The starting design was a 91-residue minibinder directed at a pyridoxamine 5'-phosphate oxidase family protein from Arthrobacter. Structures and effects on binding alike were computed by structure prediction, not measured.

Target sequence: MPSSTTQLPADDCWKLFRSADFGRLGVIVESHPEIFPVNYVVDHGSLVFRSAPGTKLDAALANEVVMEVDGFNPDTSVAWSVVARGSAQRMISIDDVLESAMLPLFPWQSGEKNNFVRIVPTIVTGRRFVVPASARRGPGLSDSHRLRIE

Starting binder sequence: MKKERLKLEGGVLNIVSEYDEELGETEVVATYIAPVKKYLRALRRNRKKIKKALKEASGDTSENVEVDSYNVERVVGDDGNTYTVITIIKR

Structure prediction before any mutation:
């Protein structure tokens, strides 16, 4: 029987990473998993994001990290998720600094996100799957959703 | 305090060096400013000159100079034009 879930080849995973600019960074902080939202860009097979200084950034630099991005295409009813796992490093050499300054990564707010961090992935995985009509939140599903909240 | 201003193609590089007595270190602040419309071409053209100027101001002869921090932001100048500003701090 055909599966509703398909594992994606690496090239398709990178196409999906490039199609988005917002994801979820997974970090180990003192042996506990933590998740933060990040804006990112793809740069030559790596992911770059900006971060404020602090304990969570320090932990990301000390441990392996994951970046997860997902989406849904309403035209095809296809959901997808991509994950990159690897090491994070501050971009602090002058060559890295000048390269990162060419990236379209500007702070959401002024000030505190002055650390550019590169994730160099060792593993990239992805999945896509069709969302059944009975599970979708569309115009008809909006009515069903209100009834289910009861 | 030592100040240096270099007019580069498409932008301006300012370098300020100052000894910080509380830290016992020399701090170098390099600021490169270019109009948004010219920024990418200007940066690509001038990256070697910017790197050389930072190395000279800091006295760091290593092949891969590391910086303490940097920021990239957009600002509106007094002329109403928008500029991209790169600020690099090295100690």
């Amino acid at each position: 029987m055909p599966s509703s879930t398909t594992q994606l080849p690496a090239d398709d995973c990178w196409k999906l990473f490039r199609s988005a600019d917002f994801g979820r960074l997974g970090v180990i902080v003192e042996s506990h998993p933590e998740i933060f939202p990040v804006n990112y860009v793809v740069d030559h097979g790596s992911l770059v994001f900006r971060s404020a200084p602090g304990t969570k950034l320090d932990a990301a630099l000390a441990n392996e990290v994951v970046m997860e991005v997902d989406g849904f295409n309403p035209d095809t009813s296809v959901a997808w998720s991509v994950v990159a796992r690897g090491s994070a490093q501050r971009m602090i050499s002058i060559d890295d600094v000048l390269e990162s300054a060419m990236l379209p990564l500007f702070p959401w707010q002024s000030g505190e996100k002055n650390n550019f961090v590169r994730i160099v992935p060792t593993i990239v995985t992805g999945r896509r799957f069709v969302v059944p009509a009975s599970a979708r939140r569309g115009p008809g599903l909006s009515d069903s959703h209100r009834l289910r909240i009861e | 305090m030592k100040k240096e201003r270099l007019k580069l193609e498409g932008g301006v590089l300012n370098i300020v060096s100052e000894y910080d007595e509380e830290l016992g270190e020399t701090e170098v602040v390099a600021t490169y400013i270019a109009p948004v419309k010219k920024y990418l071409r200007a940066l690509r053209r001038n990256r070697k000159k910017i790197k050389k100027a930072l190395k000279e101001a800091s006295g760091d002869t290593s092949e891969n100079v590391e910086v303490d921090s940097y920021n990239v932001e957009r600002v509106v100048g007094d002329d109403g034009n928008t500029y991209t500003v790169i600020t690099i701090i090295k100690r």

The binder's first helix lay against a largely hydrophobic helix of the target. Binder Y39, L40, L43 and R44 gathered around target A101 and M102, while R47, K51 and L54 covered target L98, D95 and I94. In the following loop, binder V65 and V67 formed backbone hydrogen bonds with target I94 and I92. The binder's fourth strand completed the interface, placing Y70 against target V97 and F116, and V72 and R74 against target F106.

## Step 1: R44E, E66K, V67I, I88K

Binder R44 had touched target M102, E66 and V67 had rested on target I92, and I88 had met target V97. With all four replaced, the design ranked about level with the start, which remained the running best.

I67 kept its backbone bond to target I92 but packed on I94 and V97, while K66 stayed on I92. E44 only grazed target M102, and K88 had no stable contact. Binder R47 gained a salt bridge to target D95, whereas V65 lost its bond to target I94. Gains and losses may have cancelled.

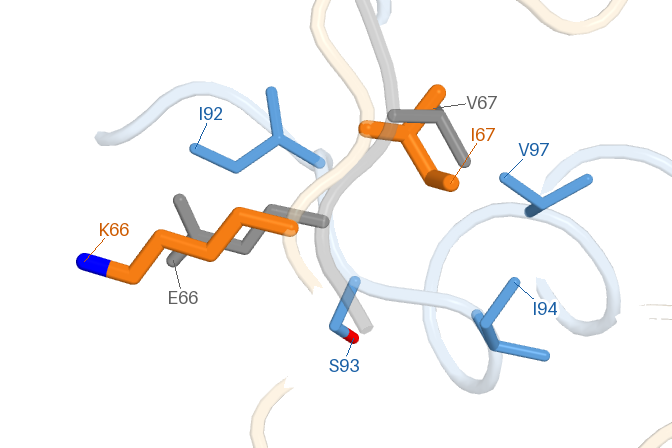
V67I and E66K beside target I92, S93, I94 and V97, with old side chains in gray, new ones in orange and target residues in blue. Dashes in these pictures mark polar contacts in a single prediction; a bond that most other predictions lack is treated as absent in the text.

## Step 2: L54I, E66L

L54, in the binder helix, had packed against target I94, and E66 against target I92. Replacing both was predicted to impair binding, and the pair was discarded.

I54 still met target I94, and L66 reached target S93 as well as I92, so the contacts did not explain the decline. Isoleucine branches close to the backbone and may have suited the helix less well than leucine.

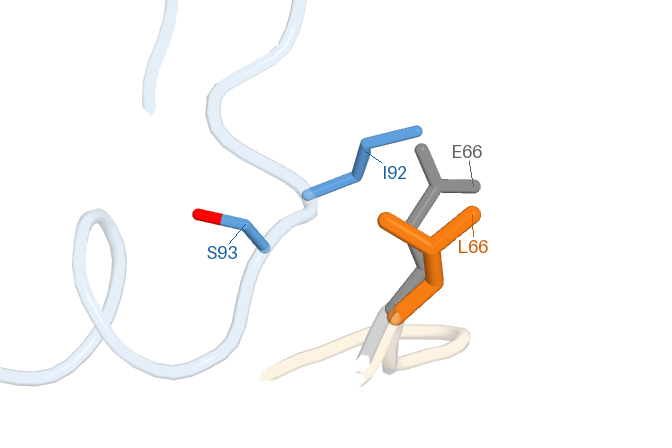
E66L beside target I92 and S93.

## Step 3: E66L, Y70R

The same replacement beside target I92 was paired with one at Y70, which had lain on target V97 and F116 and hydrogen-bonded to S100. This variant ranked lower than the start.

L66 again covered target I92 and S93. R70 retained the packing partners of tyrosine but bonded to the backbone of target M91, and binder N71 lost contact with target N114. A flexible, charged chain was probably a poor substitute for an aromatic ring on this hydrophobic patch.

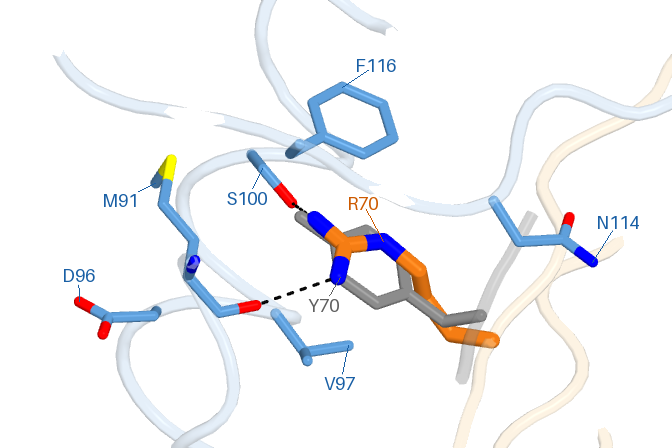
Y70R among target M91, V97, S100, N114 and F116.

## Step 4: K51L, E66I

Binder K51 had touched target I94 and formed a salt bridge with D95, while E66 had touched target I92. Predicted binding was essentially unchanged, and the start was retained.

L51 contacted only target I94, and I66 spanned target I92 and S93. Binder Y39 and N71 stopped packing on target A101 and N114. The salt bridge appeared dispensable here, although the added hydrophobic surface could have masked its loss.

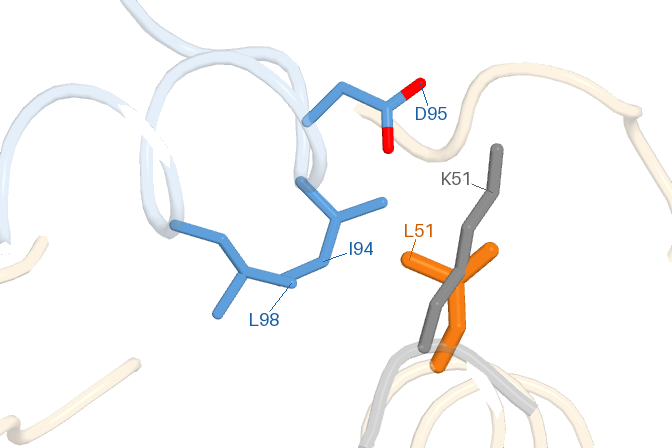
K51L near target I94, D95 and L98.

## Step 5: Y32F, V36E, Y39P, R47A

Binder Y32 and V36 had made no lasting target contact. Y39 had packed on target A101 and bonded to its backbone, and R47 had bonded to the backbone of target D95 while lying across L98 and M102. The resulting design was a poorer predicted binder than the start.

P39 had no steady partner, and A47 merely brushed target L98. The loss of these helix contacts, perhaps with distortion from proline, was a plausible cause, though no single replacement could be blamed.

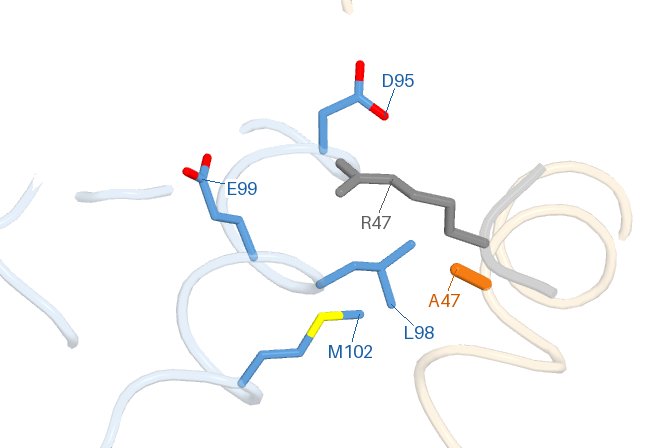
R47A near target D95, L98, E99 and M102.

## Step 6: L6V, G59E

Neither L6, in the binder's first strand, nor G59, in a loop, had consistently touched the target. Their replacement left the ranking about the same and was not adopted. V6 and E59 likewise stayed off the interface, which probably accounted for the neutral result.

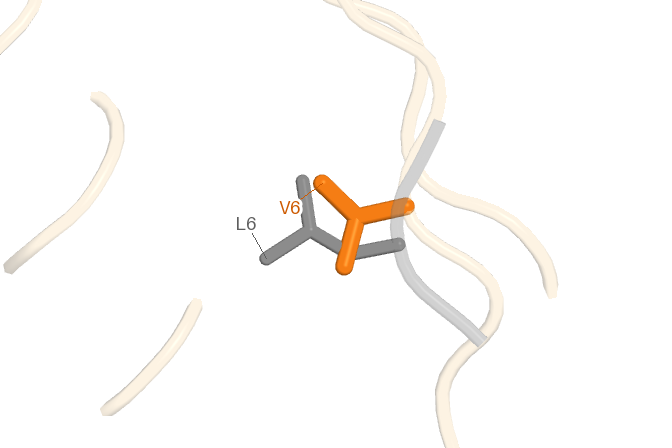
L6V, with no target residue close enough to be drawn.

## Step 7: Y39L, K51H, L54K, Y70R

All four binder residues had been engaged: Y39 with target A101, K51 with D95 and I94, L54 with I94, and Y70 with V97, S100 and F116. The variant ranked far lower than the start.

It could not be placed reliably on the target, so no new contacts could be assigned. Bringing two positive charges to hydrophobic sites while altering two polar contacts may have disturbed too much of the interface at once.

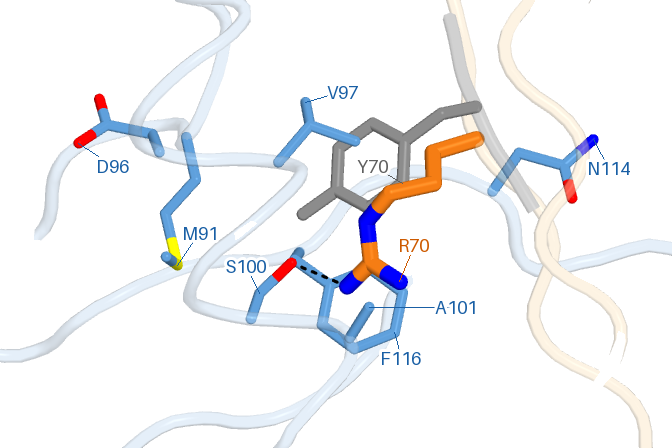
Y70R shown with target M91, V97, S100, A101 and F116.

## Step 8: G11F, E66L

G11, in the binder's second strand, had no regular target contact, and E66 had rested on target I92. Together the replacements were predicted to improve binding, and this design became the running best.

L66 covered target I92 and S93, while F11 remained outside the interface. Binder L43 shifted from target A101 to L98, binder I50 also reached L98, and R47 exchanged its backbone bond with target D95 for a salt bridge. Because E66L had also appeared in two poorer designs, its effect was uncertain. F11 may have helped indirectly by altering how the helix sat.

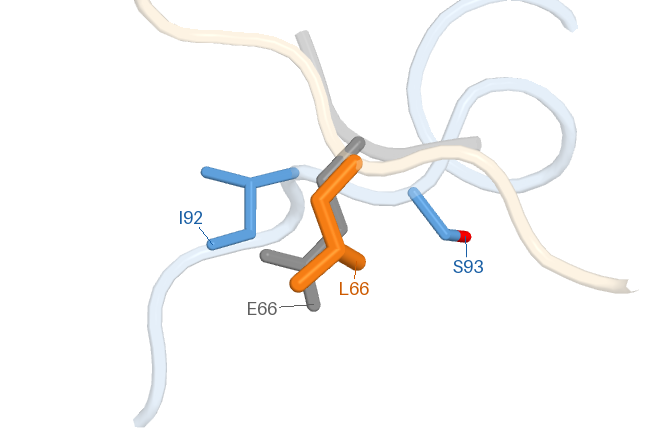
E66L next to target I92 and S93.

## Step 9: V72N, R74E

In the new running best, V72 had packed on target A101 and F116 and bonded through its backbone to target R50, and R74 had leaned on target F106. The double replacement gave a far poorer predicted binder and was rejected.

No dependable binding arrangement emerged. Polar asparagine was probably ill suited to the hydrophobic site, and glutamate lacks the length and positive charge that let arginine lie favorably on an aromatic ring.

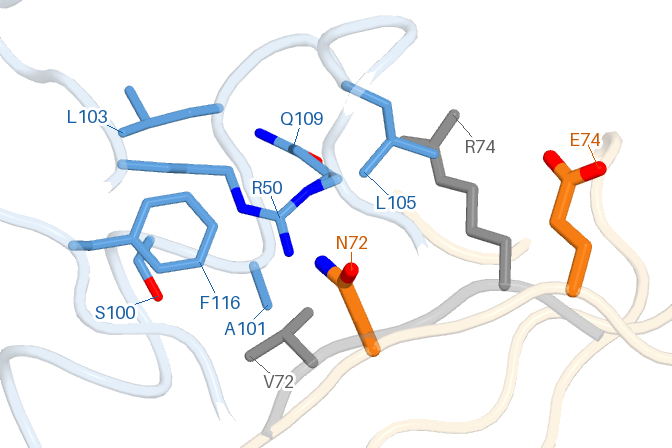
V72N and R74E shown with target R50, A101, L105, Q109 and F116.

## Step 10: Y39W, R74M

Binder Y39 had by now been packing on target A101 and M102 and bonding to the backbone of L98, while R74 had touched target F106. The variant ranked below the running best.

W39 kept only target A101, and M74 still met F106. The missing hydrogen bond and bulkier ring at position 39 offered one explanation, but removal of the charge at 74 could also have contributed.

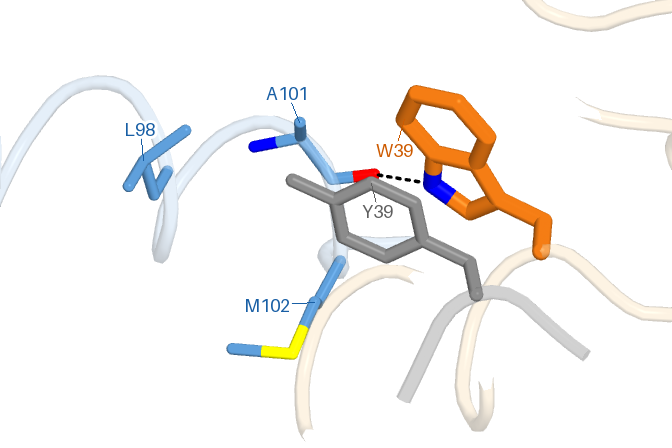
Y39W beside target L98, A101 and M102.

## Step 11: Y39H, L40V

Y39, with its contacts to target L98, A101 and M102, was replaced together with L40, which had touched M102. A better predicted binder resulted, and both replacements were carried forward.

H39 packed on target A101 and bonded to its backbone, and V40 retained M102. Binder R47 regained its bond to the backbone of target D95, although I50 lost target L98. The smaller side chains may have let the helices settle together while preserving a hydrogen-bond donor at position 39.

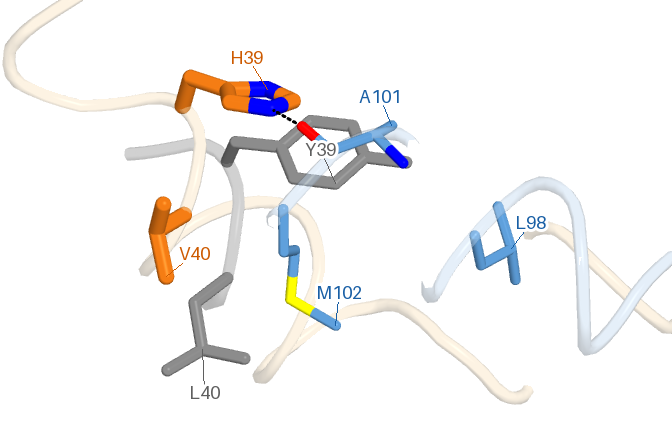
Y39H and L40V beside target L98, A101 and M102.

## Step 12: H39I, Y70F

Binder H39 had bonded to the backbone of target A101. Y70 had bonded to target S100 and the M91 backbone while packing on V97, S100 and F116. The replacements were predicted to impair binding severely and were not kept.

I39 scarcely reached target A101. F70 preserved the ring's packing but, lacking a hydroxyl, made neither hydrogen bond. Hydrophobic contact alone therefore seemed insufficient at one or both positions.

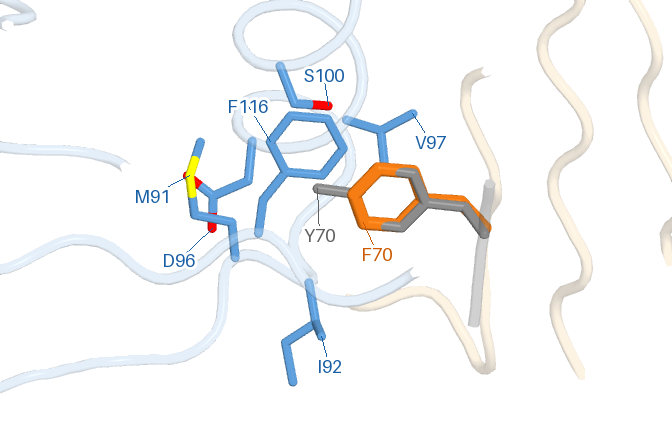
Y70F among target M91, V97, S100 and F116.

## Step 13: H39R, V40M, L66F, V72L

Binder H39 had engaged target A101, V40 had met M102, and L66 had covered I92 and S93. V72 had touched target A101, F106 and F116, with a backbone bond to R50. Enlarging all four placed the design far below the running best.

R39 kept the hydrogen bond to target A101 but not the packing, and M40 and F66 kept their partners. L72 lost target F106, and neither it nor binder N71 still bonded to target R50. The bond from binder R47 to the target D95 backbone also disappeared. The added bulk may have pushed the binder out of position.

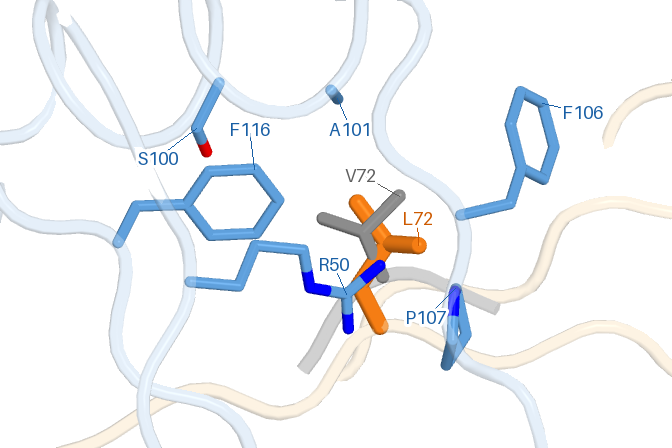
V72L near target R50, A101, F106 and F116.

## Step 14: K7E, L8E, V36A, I88L

Binder K7, L8 and V36 had lacked stable target contacts, whereas I88, in the fifth strand, had packed on target V97. The design ranked higher and became the running best with all four replacements.

E7, E8 and A36 remained off the interface, and L88 only skimmed target V97. Elsewhere, binder Y70 gained packing on target N115 and a bond to the F116 backbone, and I50 returned to target L98. Binder R47 lost its salt bridge to target D95 and its packing on L98, and V67 stopped packing on target I92. The benefit was probably indirect and could not be traced to one replacement.

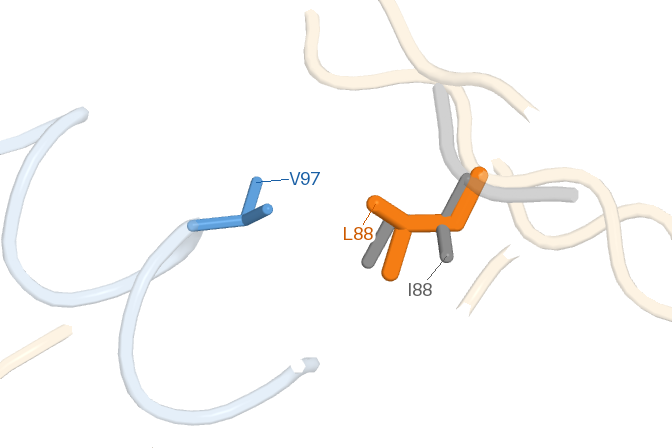
I88L near target V97.

## Step 15: R47P, L66Y

Binder R47 had bonded to the backbone of target D95, touched M102 and formed a salt bridge with E99. L66 had lain on target I92 and S93. Predicted binding hardly moved, and the running best stood.

Y66 kept both partners, whereas P47 had no persistent contact. This tolerance was surprising, since proline usually disturbs helices, and suggested that the arginine's contacts contributed little in this design.

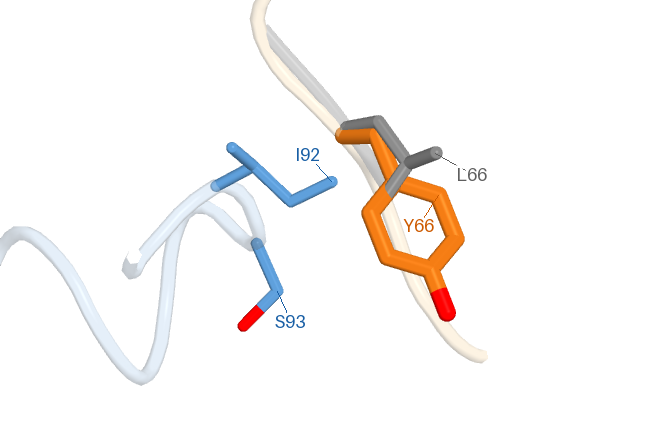
L66Y beside target I92 and S93.

## Step 16: R44Q, E73D

Both binder residues had been peripheral, R44 just reaching target M102 and E73 lightly touching target F106, S110 and G111. The variant was a much poorer predicted binder and was set aside.

Q44 still grazed target M102, and D73 had no steady contact. Binder L43 lost target L98 and Y70 lost packing on target M91 and N115, although binder R47 and V67 gained contacts. A wider shift may have been responsible, as the local changes did not explain so large a decline.

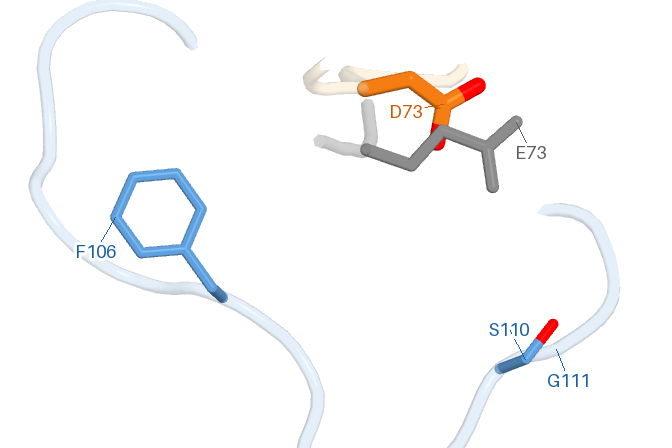
E73D near target F106, S110 and G111.

## The resulting design

The overall best came from step 14 and carried K7E, L8E, G11F, V36A, Y39H, L40V, E66L and I88L. It ranked far higher than the start, and its interface was predicted with confidence.

Final binder sequence: MKKERLEEEGFVLNIVSEYDEELGETEVVATYIAPAKKHVRALRRNRKKIKKALKEASGDTSENVLVDSYNVERVVGDDGNTYTVITLIKR

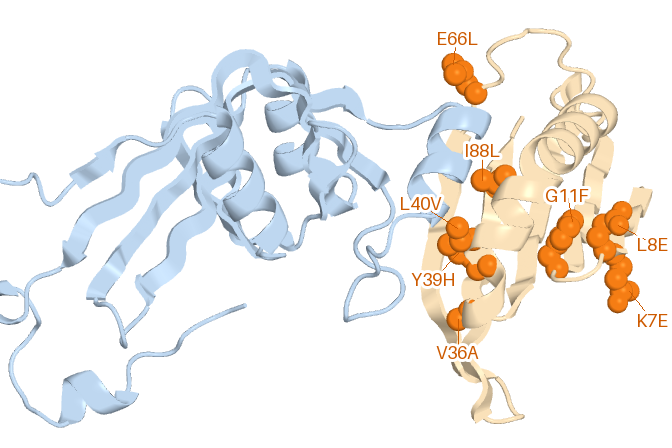
The whole final complex, with the target in pale blue, the binder in pale orange and side chains that differ from the start as orange spheres.

## What the predictions favored

Along the target helix, the predictions favored hydrophobic binder residues (V40, L43, I50 and L54) against target M102, L98 and I94, with a compact hydrogen-bond donor, H39, at target A101. The salt bridges from binder R47 and K51 appeared less important. The loop at binder positions 65 to 67 paired with the backbone of target I92 and I94, and position 66 accepted varied side chains, with leucine retained.

On the fourth strand, the favored binder residues were a tyrosine at 70, combining ring packing on target V97 and F116 with hydrogen bonds, a small hydrophobic valine at 72 against target A101 and F116, and an arginine at 74 on target F106.

Replacements were always made in groups, so these preferences remained inferences. The predictions argued against removing the hydrogen-bonding groups at binder positions 39 and 70 together, placing charge at 54 or 70, using a polar or larger residue at 72, and combining R44Q with E73D at the edge of the interface.